User: How does a nanobody grip a site where greasy side chains and proline-rich loops lie among charged residues? My target is a DUF6875 domain-containing protein from Croceicoccus.

Target: MTIQSRIPIKPAAISPFRTVREIVESDDQGKAHDALSRMACFVSRHLTSKHPDLGRPGPICPFARQGSASGGIRFADCSAGRGEEAQIGEIMARVRSDFLAWGEGSGIPHVLRAYVVTFSALEGAEDAAMIERVQKQLKPDYVESGLMIGQFFPGCEEGGIRNPGFRPLNAPVISLAVRYMTLPDAPFMLGDPRFRAAFIAHHGPDGERELAQLQNSRREEAG

Starting nanobody: QVQLVESGGGLVQAGGSLRLSCAASLFSVSFFDMGWYRQAPGKQRELVAAIFMTGGTNYGDSVKGRFTISRGNAKNTVYLQMNSLSVEDTAVYYCARINGAFLFFGFYDDYTYWGQGTQVTVSS

Predicted starting complex, target first:
């Protein structure tokens, strides 16, 4: 007996990556454009501002102003809906390859480059939890490639260590963000030998030194 | 272990200048965000200046135009040039390694990598 699906398979799609300026100046309309506009505004205005709950002086994200102004932060919308985790994974694998293929001819330093992928068809706690699962599943391949992947969504409770009431990842649209791994990312690498190996491969002796310092601090606290 | 050693503080007359230095060991100052903070008696610690790994800078409103942060790559040192000093600049100045994360994936308290501080006293 063959059971055929009555729901056609609709392949998820991702829009072209565009800068803040291109999104703001676009005549586009609709749900995808609204998501892109809200997220571009969040990155270019909110993250470049001071925040009283940040727990340190200065802007929320010190790189966001330069990244937005240089055209190094780029946005795309993914049309994937609920239950399309596998399609999101496949799209984000292509996003990773596209990010790495970003040539030096652009004149934009690696540290200013980022992709932000919005998910305009997703909303609510269950869809945010799905994106969290996808982010965790994608992270090993991203880290191996020398990249980081993270999530933003409305109501994200991941807070600052000094001020757990501040919610830097609480953003208007469920999204995934991609950037190059940097030496300050060392604490995120400690729990997985593959992450430590990738970190050392991409940062060399500086990476080894950062990881050793964190391990020594943990050993001294335990002793 | 990471160390940040400040120098160049002291007593100076109003209108004068000082240059603070922060020598770093066991990491390269060019690969991290670095900052100068200050704390006057009875006041909260405040950002004076930051220099990011991209080369960009940020200054507190009260010091903008008078203070300049810079990096000396060969000496692995961060500098704070302080000009046109006033009695309101009197404070302990701290060098710090800041763990700024682009597009925030969490916060770590990297302020455990503070220097011991250097006193700046501006007399009228």
């Amino acid at each position: 007996m063959t059971i055929q699906s009555r729901i056609p398979i609709k392949p998820a799609a991702i829009s072209p990556f565009r800068t803040v300026r291109e999104i703001v100046e676009s005549d586009d309309q609709g749900k995808a454009h609204d998501a892109l506009s809200r997220m571009a505004c969040f990155v270019s205005r909110h993250l470049t501002s001071k925040h009283p709950d940040l727990g340190r002086p200065g802007p929320i994200c010190p790189f966001a102003r330069q990244g937005s102004a240089s055209g190094g932060i780029r946005f795309a919308d993914c049309s994937a809906g609920r239950g399309e985790e596998a399609q999101i994974g496949e799209i984000m694998a292509r996003v990773r390859s596209d990010f790495l293929a970003w040539g030096e001819g652009s004149g934009i330093p690696h540290v200013l480059r980022a992709y932000v992928v919005t998910f305009s068809a997703l909303e609510g706690a269950e869809d945010a939890a799905m994106i969290e699962r996808v982010q965790k599943q994608l992270k090993p391949d991203y880290v191996e490639s020398g990249l980081m992947i993270g999530q933003f969504f409305p109501g994200c409770e991941e807070g600052g260590i000094r001020n757990p009431g501040f919610r830097p990842l609480n953003a208007p649209v469920i999204s995934l963000a991609v950037r190059y791994m940097t030496l300050p990312d060392a604490p995120f690498m400690l729990g997985d030998p593959r992450f430590r190996a990738a970190f050392i491969a991409h940062h060399g002796p500086d990476g080894e030194r950062e990881l050793a310092q964190l391990q020594n601090s943990r050993r001294e606290e335990a002793g | 272990q990471v160390q940040l050693v400040e120098s160049g503080g002291g007593l100076v007359q109003a209108g004068g200048s000082l240059r603070l230095s922060c020598a770093a060991s066991l990491f390269s100052v060019s690969f991290f965000d670095m900052g100068w903070y200050r704390q006057a008696p009875g006041k909260q610690r405040e950002l004076v200046a930051a220099i990011f790994m991209t080369g960009g800078t940020n200054y507190g409103d009260s010091v903008k135009g008078r203070f300049t942060i810079s990096r000396g790559n060969a000496k692995n040192t961060v500098y704070l040039q302080m000009n046109s000093l006033s009695v309101e600049d009197t404070a302990v100045y701290y060098c710090a390694r800041i763990n700024g994360a682009f597009l925030f994936f969490g916060f770590y308290d990297d302020y455990t990598y503070w220097g011991q501080g250097t006193q700046v006293t501006v007399s009228s």

Reply: It must cover nonpolar surface while leaving charges a partner or access to water. All structures and binding effects here are computed, not measured.

Numbering runs sequentially along each chain, without an antibody scheme. Initially, the binder's CDR1 lies against target L183 and P184, CDR2 against P62 and F63, and CDR3 reaches M148, R162 and R179. Each variant is compared with the parent, the best design so far.

User: Before I order F107G, is it predicted to hurt binding?

Reply: No, it's essentially neutral in the model, and the parent stays. In CDR3, F107 only grazes target G159 and I161, and glycine grazes target F188. The ring apparently contributes little in this pose.

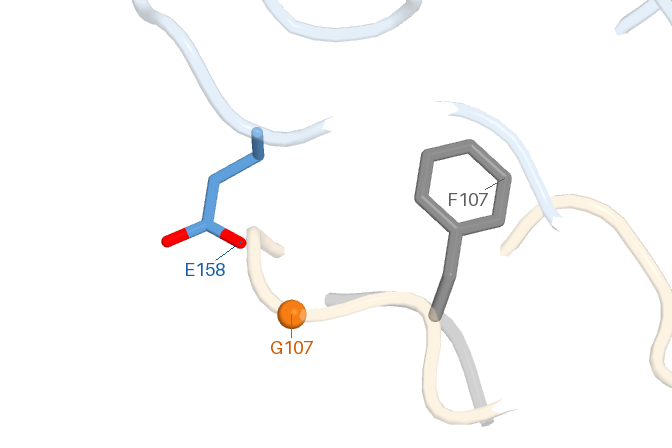
F107G near target E158, with the old binder overlaid on the new pose, the old side chain gray, the new residue orange and the target blue. Each close-up shows one of several predicted models, with close polar atoms joined by dashes; some don't hold up in repeat predictions, and the text doesn't count them.

User: In the model, does T54L tighten or loosen the complex?

Reply: It loosens the modelled complex, so threonine stays. In CDR2, T54 rests against target F63, V111 and L112 and hydrogen-bonds to Q66. Leucine is larger and lacks the hydroxyl, but the variant has no reliable pose to show what goes amiss.

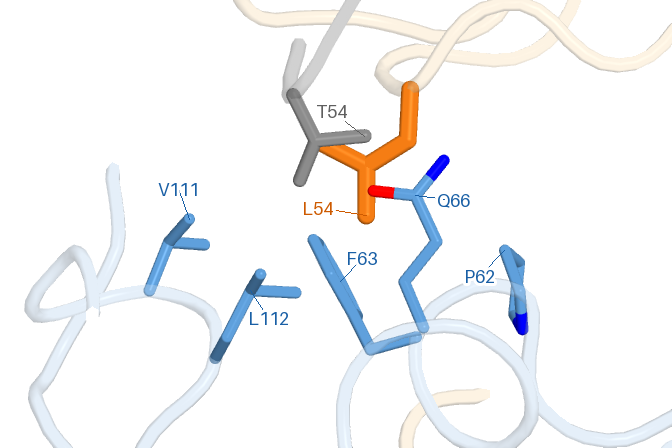
T54L among target P62, F63, Q66, V111 and L112.

User: What does F32I/Y111W do to predicted affinity?

Reply: It sharply reduces predicted affinity, and both mutations are dropped. F32 in CDR1 contacts target L183, P184 and E210, whereas Y111 in CDR3 just brushes target R162. Losing the first ring or enlarging the second could be costly, but the pose is uncertain and neither mutation is tested alone.

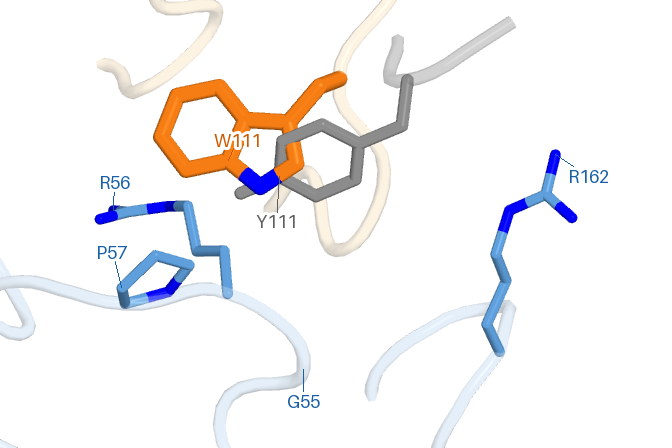
Y111W with target G55, R56, P57 and R162.

User: What's the computed verdict on Y108K?

Reply: Favorable: stronger predicted binding, making this the parent. The CDR3 tyrosine skims target I161 and F188, and lysine skims only I161, so the contacts don't explain the gain. A flexible, charged side chain may simply suit a loosely packed position.

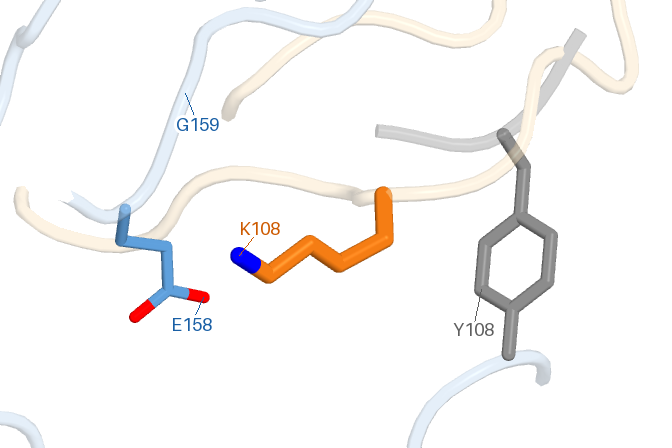
Y108K near target E158 and G159, with the old binder overlaid on the new pose.

User: Should I expect L103G to hurt binding?

Reply: Yes, predicted binding suffers badly, so leucine stays. In CDR3, L103 sits against target C61, while glycine makes only glancing contact with target H46 and P168. Binder F105 gains contact with target A177, but framework L47 loses target P57. Glycine probably both removes useful packing and makes the loop floppier.

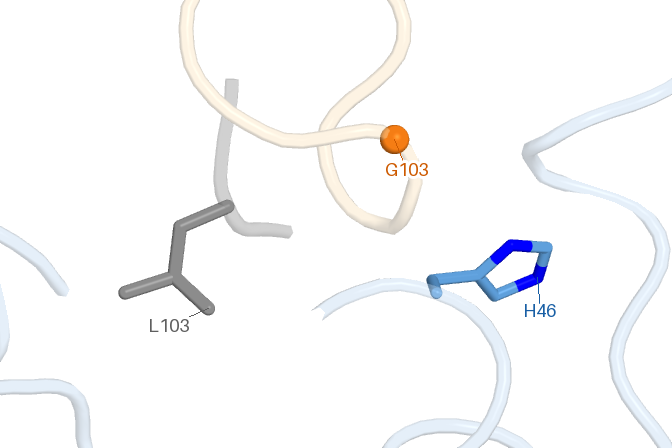
L103G near target H46, with the old binder overlaid on the new pose.

User: Does N99I tighten or loosen the modelled complex?

Reply: Neither; the prediction is about the same, and the parent stands. This CDR3 asparagine lightly touches target I161 and P187, and isoleucine lightly touches target R56, while binder F105 loses target F188. Neither side chain at 99 seems to engage much surface.

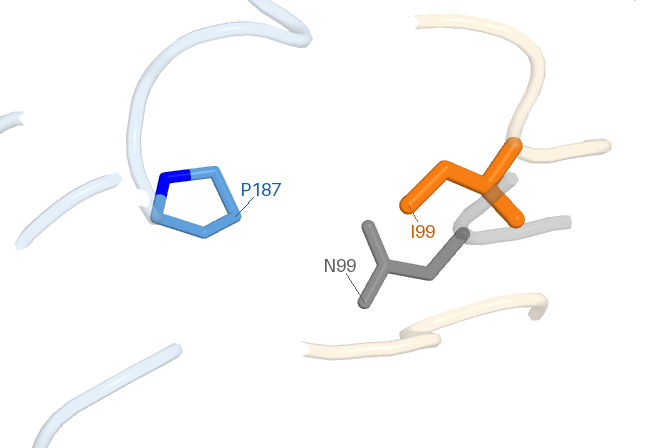
N99I beside target P187.

User: What does T54I do to computed affinity?

Reply: It leaves computed affinity about level and isn't kept. Isoleucine retains threonine's contacts with target F63, V111 and L112, adds P62, and replaces the Q66 hydrogen bond with packing. The backbones of binder G55 and F107 gain hydrogen bonds to target Q66 and I161, respectively, while binder M53 loses target V111. Isoleucine, like threonine, branches at the beta carbon, which may be why it is tolerated where leucine is not.

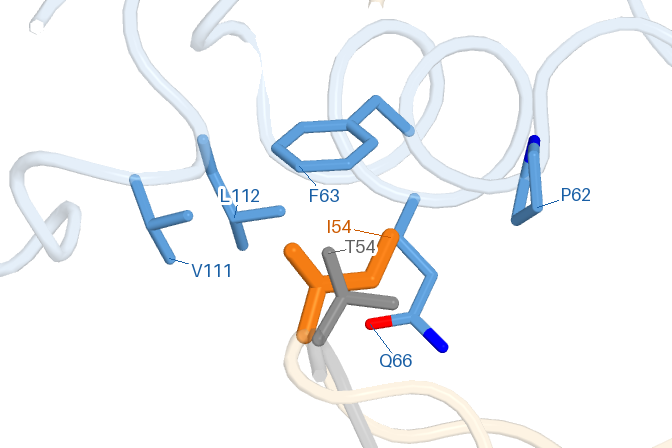
T54I among target P62, F63, Q66, V111 and L112.

User: What's the model's verdict on G100F?

Reply: Favorable: binding is predicted to strengthen, and the mutation joins Y108K in the parent. The CDR3 glycine hardly reaches target I161, whereas phenylalanine lies against target R56 and P62. Aromatic rings pair well with arginine and proline, which plausibly outweighs binder F102 losing contact with target F63.

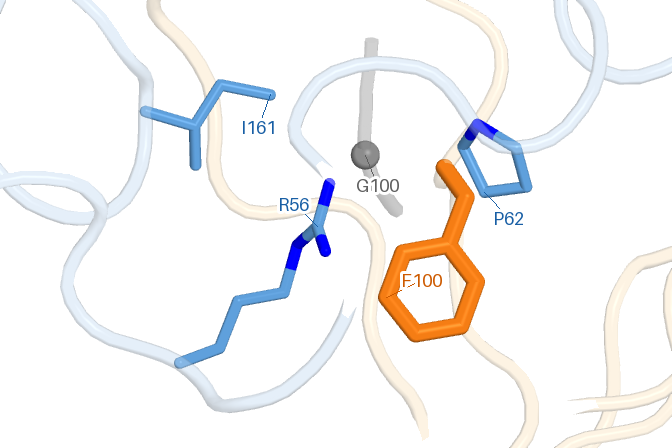
G100F with target R56, P62 and I161.

User: Before N58D goes on my order sheet, is it expected to hurt binding?

Reply: No, it's predicted to help, and it carries forward. The CDR2 asparagine rests on target P59, while aspartate sits loosely near target K50, G58, P59 and R65. With no closer packing at that position, attraction to the positive lysine and arginine is a reasonable inference. Binder F102 also regains target F63, though binder M53 loses target V111.

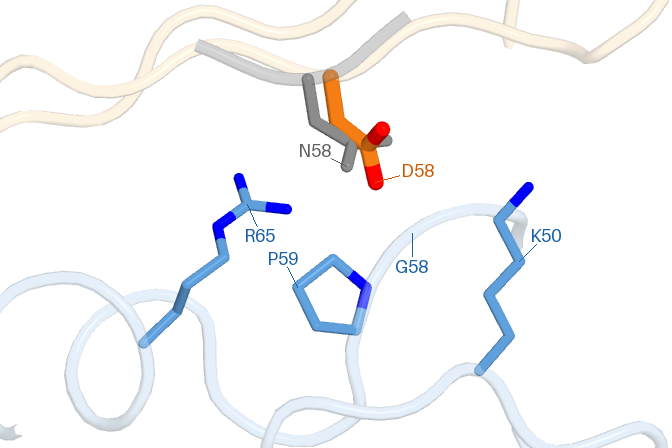
N58D with target K50, G58, P59 and R65.

User: In the model, is the complex tighter or looser with R97L?

Reply: The modelled complex is far looser, so arginine stays. R97 in CDR3 forms a salt bridge with target E210, which leucine cannot make. That is the likely cost, although the variant can't be placed with confidence.

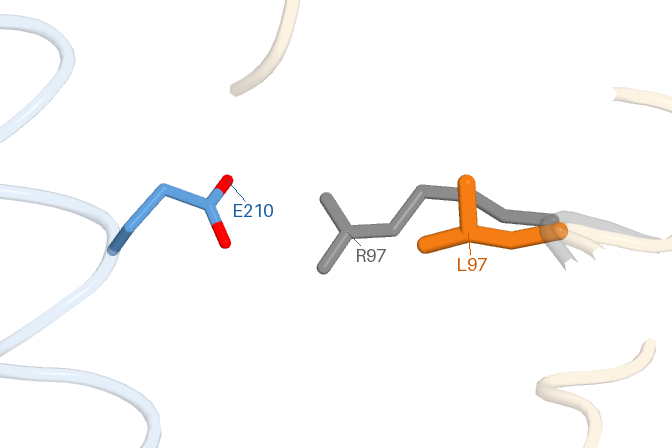
R97L beside target E210, with the variant overlaid on the parent's pose.

User: How does F104T affect predicted affinity?

Reply: It reduces predicted affinity and is set aside. In this parent, CDR3's F104 nestles against target I149, G150, F152, A177 and R179. Threonine offers a hydrogen bond to R179 instead, apparently too little to replace the ring's broad packing, even with binder M53 regaining target V111.

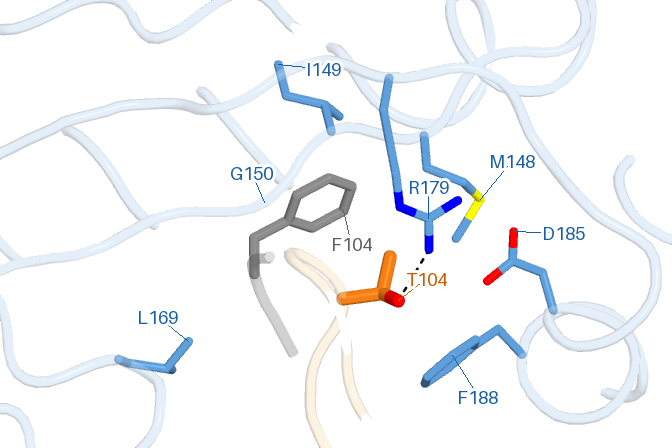
F104T with target M148, I149, G150, L169, R179, D185 and F188.

User: And the computed verdict on F102Q?

Reply: Indifferent: no real change in predicted binding, so the parent remains. F102 in CDR3 contacts target F63 and R179. Glutamine gives up F63 but lies along R179 and hydrogen-bonds to it, while binder T54 loses target V111. Here a polar contact seems to offset lost packing.

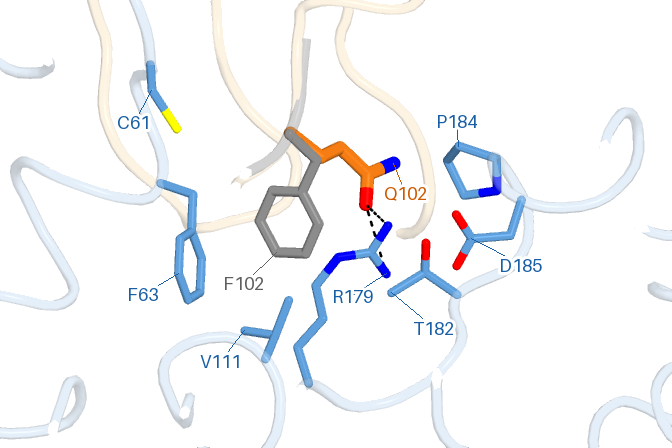
F102Q with target C61, F63, V111, R179, T182, P184 and D185.

User: Is L103F predicted to hurt binding?

Reply: No, the prediction is essentially neutral, and leucine is retained. Binder L103 now touches target C61, F63 and F152. Phenylalanine keeps those and adds V43, A114, V116 and A177. Taken with L103G, this suggests that the position needs nonpolar bulk and leucine already supplies enough.

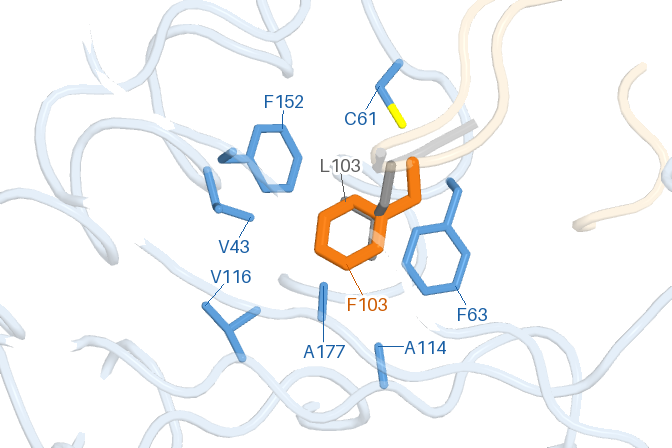
L103F among target V43, C61, F63, A114, V116, F152 and A177.

User: Does F52Y/F102Y tighten or loosen the modelled complex?

Reply: It tightens the modelled complex, and both mutations are kept. In CDR2, Y52 covers target P62 as phenylalanine does. In CDR3, Y102 keeps target F63 and trades packing against R179 for a backbone hydrogen bond to it. Binder D58 gains packing with target G58, while binder T54 and F107 lose target V111 and F188, respectively. Neither new hydroxyl has an evident partner, and neither mutation can be credited alone.

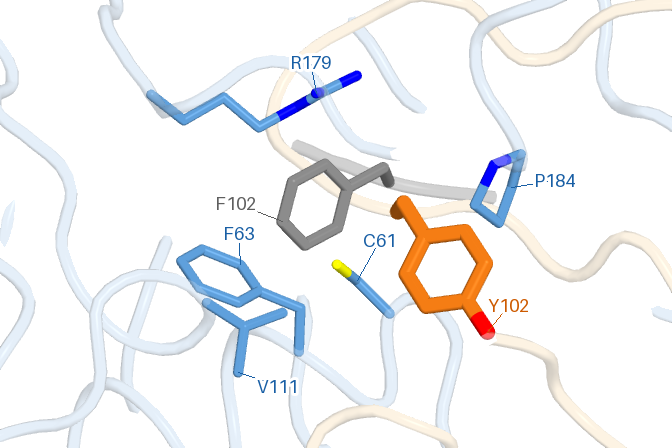
F102Y with target C61, F63, V111, R179 and P184.

User: Which design comes out best overall?

Reply: The one carrying F52Y/N58D/G100F/F102Y/Y108K. It is predicted to bind far better than the start, with a confidently modelled interface.

Its sequence: QVQLVESGGGLVQAGGSLRLSCAASLFSVSFFDMGWYRQAPGKQRELVAAIYMTGGTDYGDSVKGRFTISRGNAKNTVYLQMNSLSVEDTAVYYCARINFAYLFFGFKDDYTYWGQGTQVTVSS

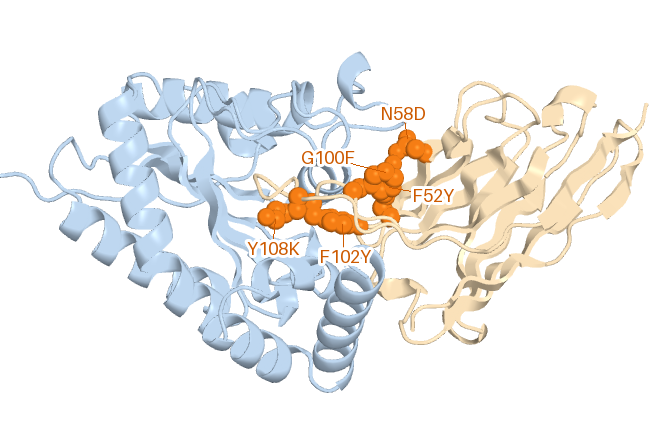
The whole final complex, with the target pale blue, the binder pale orange and side chains that differ from the start as orange spheres.

User: So what does this target want from a binder?

Reply: The predictions favor a nonpolar, largely aromatic core. In the best design, binder F100 covers target R56 and P62, L103 meets target F63, and F104 meets target F152 and A177. Around them, binder F32 lies on target L183 and P184, Y52 on target P62, and Y102 on target F63, although position 102 also tolerates glutamine.

They also favor complementary charges around that core. Binder R97 pairs with target E210, D58 with target R65, and D110, never varied here, with target R162. Lysine is preferred to tyrosine at binder 108, where it ends up against target F188, and binder 54 suits beta-branched threonine or isoleucine.

The predictions argue against removing the charge at binder 97, shrinking 103 or 104, placing leucine at 54, or combining F32I with Y111W. Extra contact alone is no guarantee: phenylalanine at 103 touches more of the target than leucine does, with no real gain in predicted binding.